An antibody Fv against a DUF1922 domain-containing protein

A protein surface that mixes positive charge, nonpolar side chains and exposed backbone makes competing demands on a binder. Covering the nonpolar parts is favorable, but each polar group buried along the way loses water and needs a new partner. The target here, a DUF1922 domain-containing protein from the TACK group, presents such a surface across its strands, loops and helical segments.

Target sequence: MTKWKRFSDVNAMTAFVIVGCQKCGGLSVAKIGQKTKMCPYCGTRIRLDKAKRLASANNAREASIILRKLKEKAAEKR

Starting antibody Fv: VH: QVQLVQSGAEVKKPGASVKVSCKAFGYTFTSYGIHWVRQAPGQGLEWVGWIYPGSGKTNYAQKFQGRVTMTRDTSISTAYMELSRLRSDDTAVYYCARIDDAADSLDIWGQGTMVTVSS VL: DIQMTQSPSSVSASVGDRVTIACRASESIESNLNWYQQRPGKAPQLLIYAANELESGVPSRFSGSGSGTDFTLTINSLQPEDFATYYCQQNQGFPHTFGGGTKLEIK

Folding the sequences together gives this model.
């Protein structure tokens, strides 16, 4: 089941979300409360209120682990 | 384990070019961006540019636009920075550093390459 | 380009002191602010990212705060190994500019 939520709907324990870049589809991490971030793959400014959200995490370590798992899953689909 | 290893120190005359290498170990080279940062003797850190090895896409600080070229060879997990038309104020230690896409921060740094430009 | 201003440029302190270092951005960078420590003769090392998140392995005596334009690095109970130069860096947009640095010296 998808854990996607609007940025404003995340609970108080959620500190990070995994997002997809609108230009290249690359997956990266954003901190709750950010409005934009730069995509580490293509340099496009991601608008976090409009970005597709794939998961959430309570801390940075958890976010990193989830990001790696999602990237591995995407590679398997290729 | 995870590390970036840079090429050795260089001494150049004004007008020459230098190409510094940065070899990645212990991680998937094409999955993380590489930033280049320099530090003149006794001075602070200055951002030079960035390359994403997976695509080859780059961005350079305007100060270096037209003089710097960042490339990579994914077959040997190595990034390069070439700076042309060197002048004495290009004397600095040049670092490569990996950007962590979970933290958007430079979490692994190379040891630095001293480039000395003297007339 | 986003300008990053650090203050003070240097500070003298004793082991056990609390030290506060400021970093100011020329425009809002939200929480897109990193802190690095550089010991003499060494490459910089990441301390804090996203303004207030400690990098793995960084002692809890380090903390970061702020958002928008005004940011602070605090070192509680200074240790001998903390005498180094500290840099802030914004990653709101290219170029990812650094502050001028703050040298922390033993008194």
């Amino acid at each position: 089941m998808t854990k996607w939520k609007r940025f404003s709907d995340v609970n108080a324990m959620t500190a990070f979300v995994i997002v997809g870049c609108q230009k290249c589809g690359g997956l990266s991490v954003a901190k709750i409360g950010q409005k934009t971030k730069m995509c580490p793959y293509c340099g496009t400014r991601i608008r976090l209120d409009k970005a597709k959200r794939l998961a959430s995490a309570n801390n940075a370590r958890e976010a990193s682990i989830i990001l790696r798992k999602l990237k591995e899953k995407a590679a398997e689909k290729r | 384990q995870v590390q970036l290893v840079q090429s050795g120190a260089e001494v150049k005359k004004p007008g020459a070019s230098v190409k510094v290498s940065c070899k990645a170990f212990g991680y998937t080279f094409t999955s993380y961006g590489i930033h280049w940062v320099r530090q003149a003797p006794g001075q602070g850190l200055e951002w030079v540019g960035w390359i994403y090895p997976g695509s080859g896409k780059t961005n350079y600080a305007q100060k270096f636009q037209g003089r710097v070229t960042m490339t990579r060879d994914t077959s040997i997990s190595t990034a390069y920075m070439e700076l042309s038309r060197l002048r004495s104020d290009d004397t600095a230690v040049y670092y490569c550093a990996r950007i962590d896409d979970a933290a958007d921060s430079l979490d692994i740094w190379g040891q630095g390459t001293m480039v000395t430009v003297s007339s | 380009d986003i300008q990053m201003t650090q203050s003070p440029s240097s500070v003298s302190a004793s082991v056990g002191d609390r030290v506060t270092i400021a970093c100011r951005a020329s425009e809002s960078i939200e929480s897109n602010l990193n802190w690095y420590q550089q010991r003499p003769g060494k490459a910089p090392q990441l301390l804090i990212y996203a303004a207030n998140e400690l990098e793995s392995g960084v002692p809890s005596r380090f903390s970061g705060s702020g958002s928008g334009t005004d940011f602070t690095l605090t070192i509680n109970s200074l240790q001998p190994e903390d005498f180094a130069t500290y840099y802030c860096q914004q990653n709101q947009g290219f170029p990812h500019t650094f502050g001028g640095g703050t040298k922390l010296e033993i008194k």

Binder residues carry the label VH or VL, and unlabeled residues belong to the target. Numbering is sequential along each chain and follows no antibody scheme. All structures and effects on binding come from prediction, not from laboratory measurement.

Round 1 makes VL Asn32→Gln, and the variant's predicted affinity rises far above that of the starting design. In CDR-L1, the asparagine hydrogen-bonds to Gln34. Glutamine keeps that bond, lies against Gln34 and also bonds to the backbone of Thr36. Its extra methylene probably gives the amide the reach this loop requires. The variant becomes the running best.

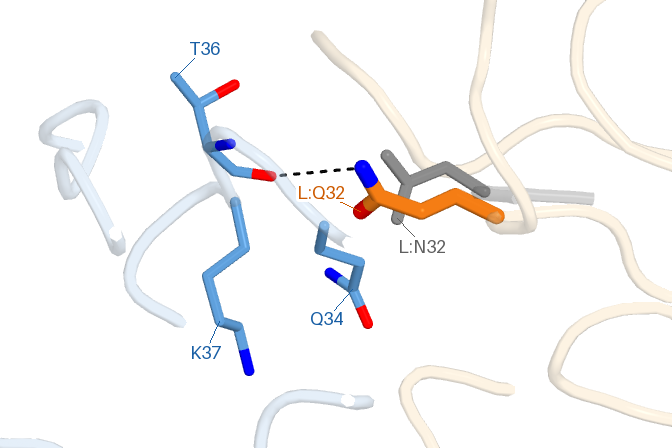
VL Asn32→Gln is shown with the old side chain in gray, the new one in orange, and target residues Gln34, Thr36 and Lys37 in blue. The close-ups each come from a single predicted structure, whose polar contacts are dashed; the text follows the consensus of the predictions, so the two can differ.

Round 2 brings VH Ala103→Phe, which the model estimates boosts binding. Alanine at this CDR-H3 position has no lasting contact, whereas the ring rests on Phe16, Val29 and Ala60. Next door, VH Ala102 leaves Ser64 and forms a main-chain hydrogen bond with Val29. Covering the nonpolar patch seems to outweigh the loss of the bond from VL Gln32 to Thr36, and the substitution is kept.

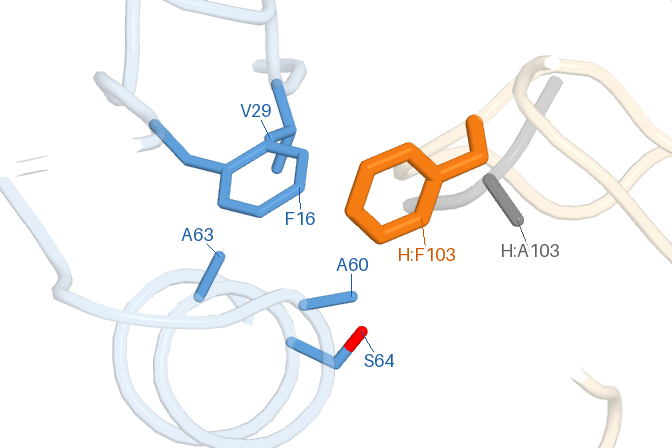
VH Ala103→Phe is shown with Phe16, Val29 and Ala60.

Round 3 sets VH Tyr52→Thr/VL Tyr49→Phe against the running best, and the better predicted binder is the running best. In CDR-H2, threonine trades ring packing on Tyr41 for a hydrogen bond to that residue's backbone. In the VL framework, phenylalanine meets Ala60 much as tyrosine does. The lost packing on Tyr41 is a plausible cost, but the two substitutions cannot be judged separately, and neither is kept.

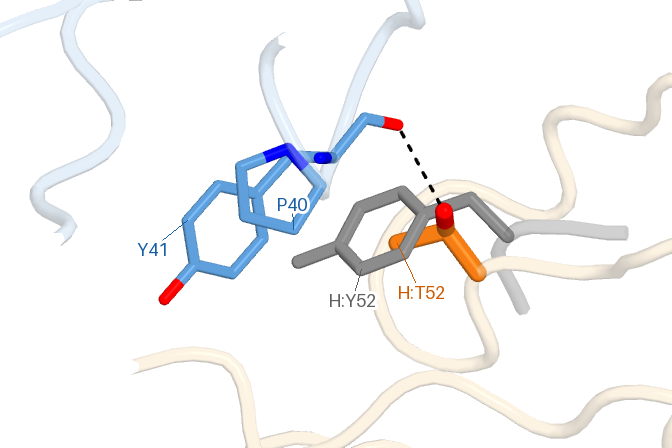
VH Tyr52→Thr is shown with Pro40 and Tyr41.

When VL Ala50→Ser is modeled in round 4, the stability of the complex is essentially unaffected. This CDR-L2 residue bonds to Lys31 through its own backbone, which either side chain allows. The hydroxyl finds no new partner on the target, and alanine stays.

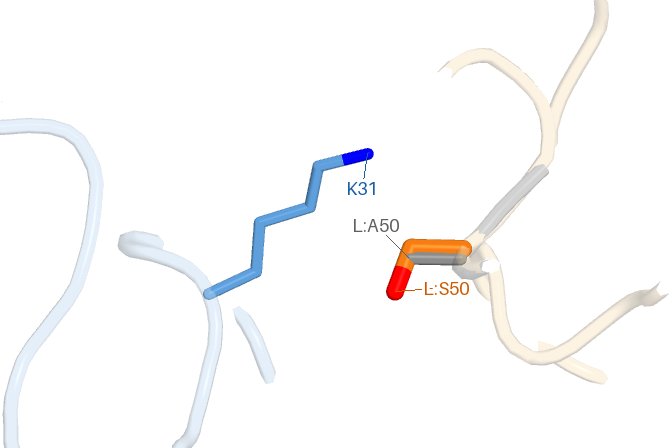
VL Ala50→Ser is shown beside Lys31.

For VL Tyr49→Leu, in round 5, predicted binding is lower. Tyrosine sits against Ala60, but leucine only grazes it, and VL Ser31 loses its contact with Lys31. The shorter, branched side chain apparently cannot span the gap as the ring does, so tyrosine is retained.

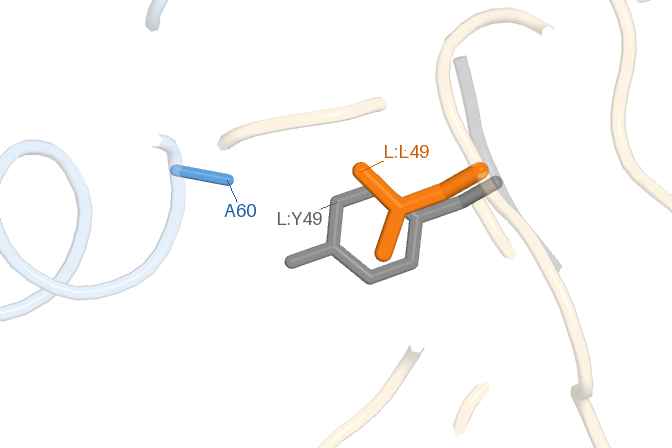
VL Tyr49→Leu is shown beside Ala60.

In the round 6 simulations, the VH Asp101→Trp variant is predicted to bind far less favorably than the running best. The CDR-H3 aspartate makes a salt bridge with Lys71 and a hydrogen bond to Tyr41. Tryptophan gives up both and spreads over Pro40, Tyr41, Leu67, Arg68 and Lys71. Broader contact seems a poor exchange for a carboxylate among these basic residues, and the variant is dropped.

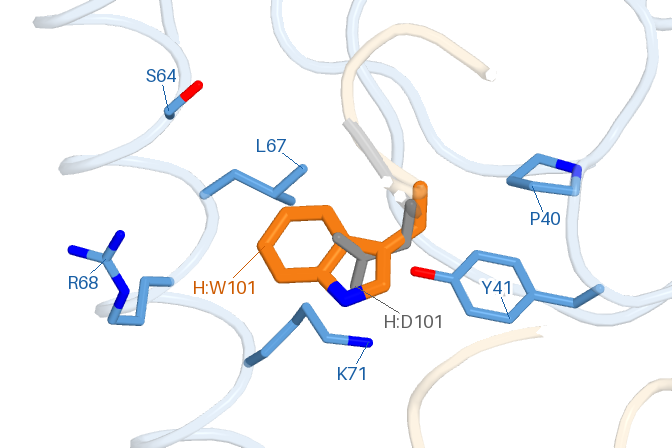
VH Asp101→Trp is shown with Pro40, Tyr41, Leu67, Arg68 and Lys71.

Round 7 tries VH Ser31→Leu/VH Ala102→Ile, and predicted affinity sinks far below the running best. Position 31, in CDR-H1, remains at the fringe near Tyr41. Isoleucine at 102 preserves the main-chain bond with Val29 and adds packing on Ser64 and Leu67. These contacts do not explain the loss. Crowding against the helix is possible, but neither substitution is tested alone, and both are discarded.

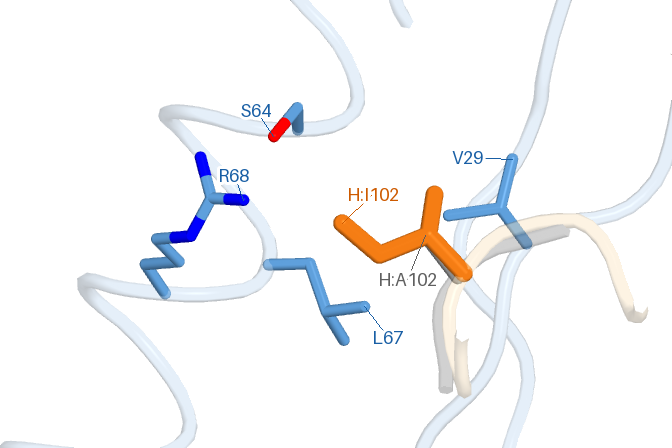
VH Ala102→Ile is shown with Val29, Ser64, Leu67 and Arg68.

Round 8 makes VL Tyr49→Ala, and the model estimates that binding is diminished. The methyl group has no steady contact with Ala60, and a new bond from VH Lys57 to the Cys42 backbone does not make up the difference. As with leucine, insufficient reach is the likely cause, and tyrosine stays.

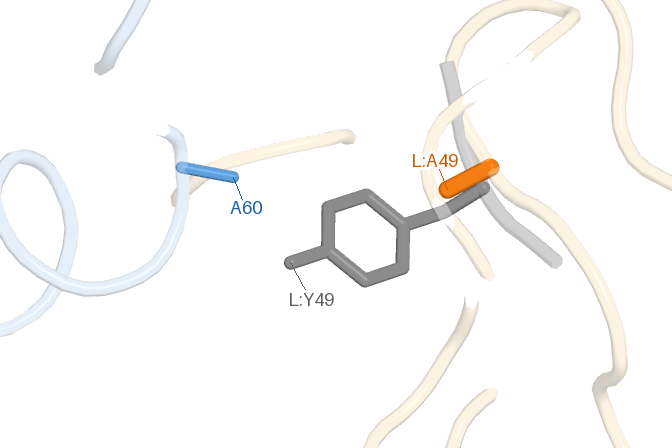
VL Tyr49→Ala is shown beside Ala60.

Round 9 compares VL Gln92→Glu/VL Gly93→Leu with the running best, and the running best is expected to bind better. In CDR-L3, glutamate replaces a backbone hydrogen bond to Arg45 with a salt bridge and also bonds to Thr36. Leucine packs against Met38 and Arg45, which glycine hardly reaches. The richer contacts leave the result unexplained, although desolvating a charge or losing glycine's backbone freedom could be costly. The pair is set aside.

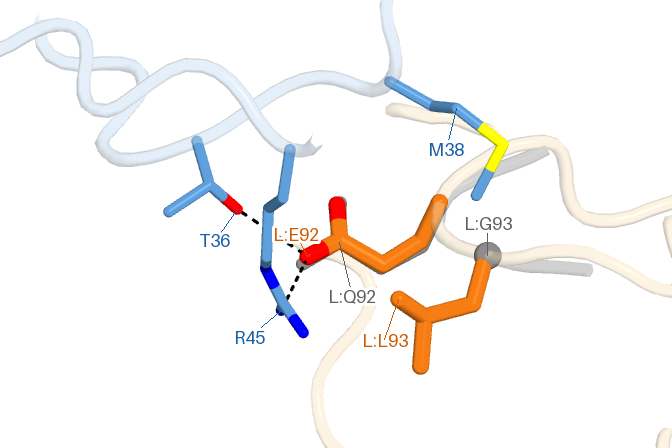
VL Gln92→Glu/VL Gly93→Leu is shown with Thr36, Met38 and Arg45.

When VL Glu30→Asp is modeled in round 10, the complex is stabilized. Either acid at this CDR-L1 position touches Gln34 and bonds to the Lys35 backbone, but aspartate also forms a salt bridge with Lys35. Nearby, VL Gln32 regains its bond to the Thr36 backbone. Since the charge is unchanged, the gain probably comes from better placement of the carboxylate. Aspartate is carried forward.

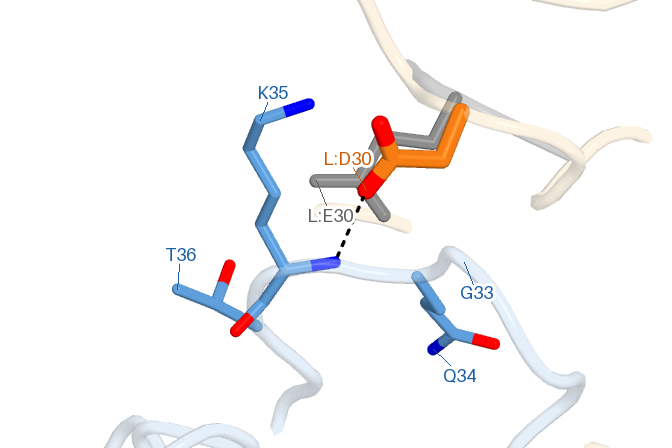
VL Glu30→Asp is shown with Gln34, Lys35 and Thr36.

For VH Asp101→Tyr, in round 11, computed binding is lower. Tyrosine lies against Pro40 and Tyr41 and bonds to the Pro40 backbone, but the salt bridge with Lys71 and the hydrogen bond to Tyr41 disappear. Both aromatic replacements thus forfeit the ion pair, which suggests that the charge matters. Aspartate remains.

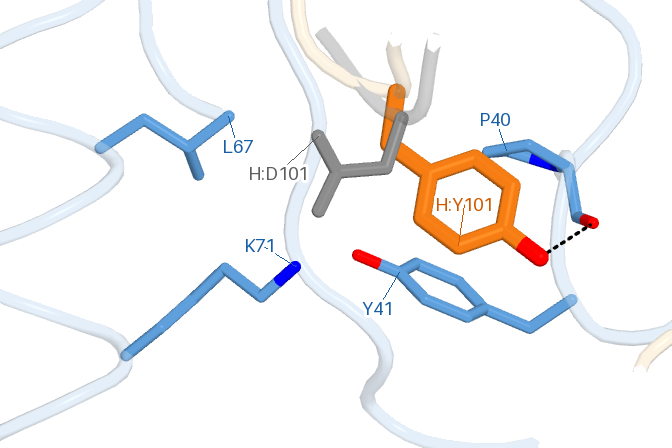
VH Asp101→Tyr is shown with Pro40, Tyr41, Leu67 and Lys71.

In the round 12 simulations, the VH Ile99→Gln/VH Asp104→Asn variant is predicted to bind more favorably than the running best. Isoleucine has no persistent contact, whereas glutamine packs against Pro40 and bonds to its backbone. Asparagine exchanges the salt bridge with Lys37 for a hydrogen bond, bonds to the Met38 backbone and also touches Pro40. The backbone of VH Ala102 now engages Lys37, while the bonds from VH Asp101 to Tyr41 and from VL Gln92 to Arg45 lapse. CDR-H3 appears to fit more closely around Pro40, though the credit belongs to the pair, and both are kept.

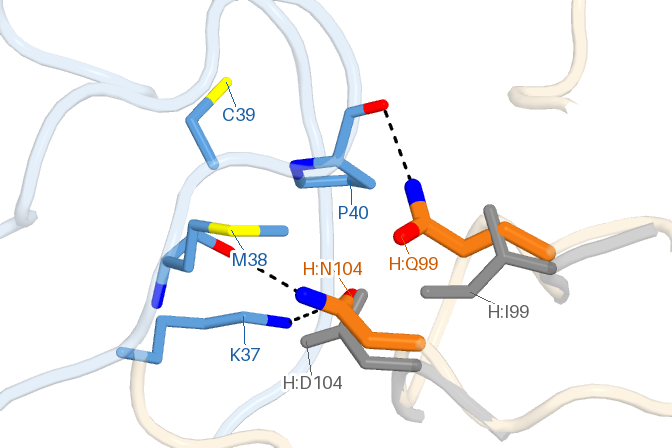
VH Ile99→Gln/VH Asp104→Asn is shown with Lys37, Met38 and Pro40.

Round 13 makes VH Asn104→Ser, and predicted affinity stays about level with the running best. Serine only brushes Lys37, Met38 and Pro40, and VH Gln99 loses its bond to Pro40, while VL Gln92 recovers its bond to Arg45. Either that recovery compensates, or the lost bonds contribute little. Asparagine stays, although it is apparently not essential.

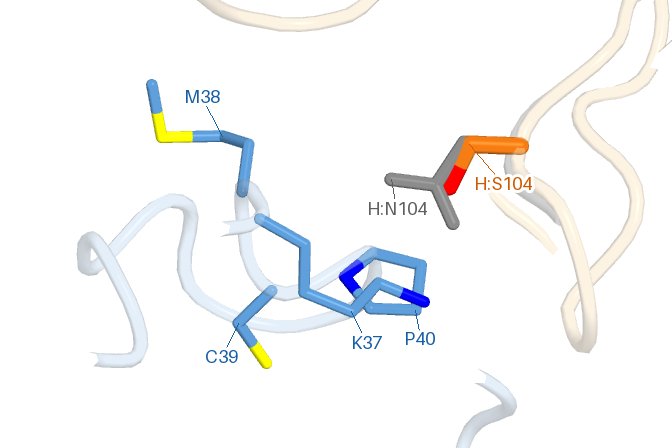
VH Asn104→Ser is shown with Lys37, Met38 and Pro40.

Round 14 introduces VL Ser31→Thr, which by the model's estimate does not appreciably change binding. Both small alcohols rest against Lys31 from CDR-L1. A salt bridge appears between VL Glu53 and Lys31 without evident benefit, perhaps because water competes for both charges. Serine is retained.

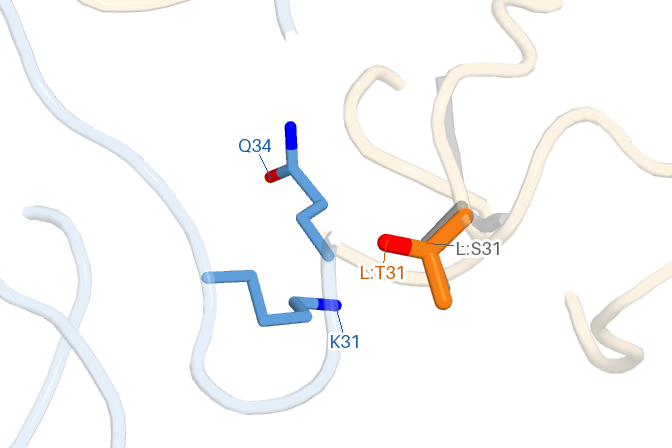
VL Ser31→Thr is shown with Lys31 and Gln34.

Round 15 weighs VL His96→Leu against the running best, and neither is clearly the better predicted binder. The CDR-L3 histidine packs against Met38, which leucine scarcely touches, and the bond from VH Gln99 to Pro40 is again lost. Both contacts seem dispensable, but with nothing gained, histidine stays.

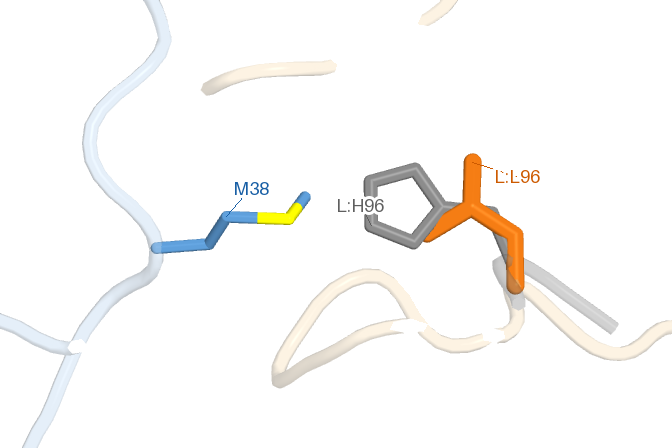
VL His96→Leu is shown beside Met38.

When VH Phe103→Trp is modeled in round 16, the complex is about as stable as before. The indole covers Phe16, Val29 and Ala60 as the phenyl ring does, extends to Ala63 and hydrogen-bonds to Ser64. Phenylalanine presumably captures most of what this patch offers, and it remains in place.

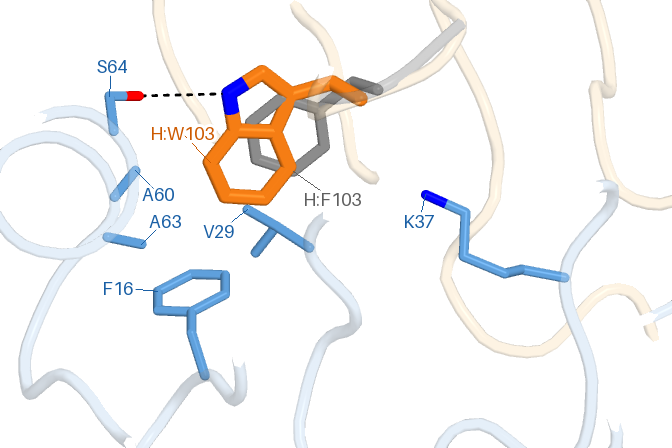
VH Phe103→Trp is shown with Phe16, Val29, Ala60, Ala63 and Ser64.

The best design overall is the one from round 12, which is predicted to bind far better than the start and has a confidently modeled interface. It carries VH Ile99→Gln/VH Ala103→Phe/VH Asp104→Asn and VL Glu30→Asp/VL Asn32→Gln.

Final sequence: VH: QVQLVQSGAEVKKPGASVKVSCKAFGYTFTSYGIHWVRQAPGQGLEWVGWIYPGSGKTNYAQKFQGRVTMTRDTSISTAYMELSRLRSDDTAVYYCARQDDAFNSLDIWGQGTMVTVSS VL: DIQMTQSPSSVSASVGDRVTIACRASESIDSQLNWYQQRPGKAPQLLIYAANELESGVPSRFSGSGSGTDFTLTINSLQPEDFATYYCQQNQGFPHTFGGGTKLEIK

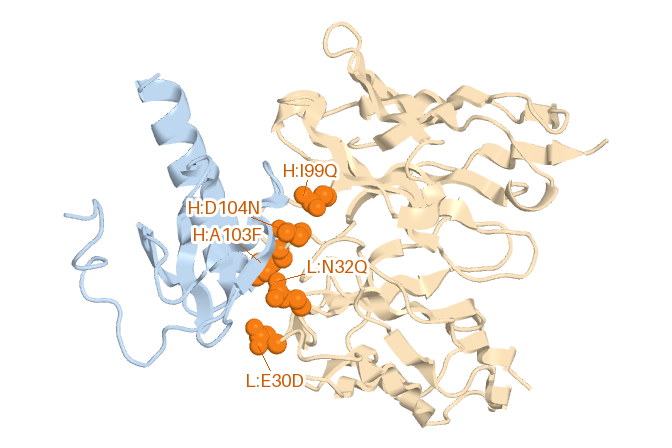
The final complex is shown with the target in pale blue, the binder in pale orange, and the side chains that differ from the start as orange spheres.

Against this target, the predictions favor an interface carried by CDR-H3 and CDR-L1. In CDR-H3 they favor an aromatic ring at VH 103 over Phe16, Val29 and Ala60, and aspartate at VH 101 opposite Lys71. Near Pro40, they favor glutamine at VH 99 together with a neutral polar residue, asparagine or serine, at VH 104. In CDR-L1, length appears to matter as much as functional group, with the longer amide at VL 32 and the shorter acid at VL 30 best matching Gln34 to Thr36. Tyrosine at VL 49 supplies the reach to Ala60, while VL 31, 50 and 96 tolerate the substitutions tried.

The predictions disfavor trading the VH 101 charge for aromatic bulk, or shortening VL 49. On the weaker evidence of paired substitutions, they also caution against enlarging VH Ala102, removing the ring of VH Tyr52, or adding charge and bulk at VL 92 and 93. Extra contact alone is an unreliable guide here, since several variants touch more of the target yet are predicted to bind no better, or worse.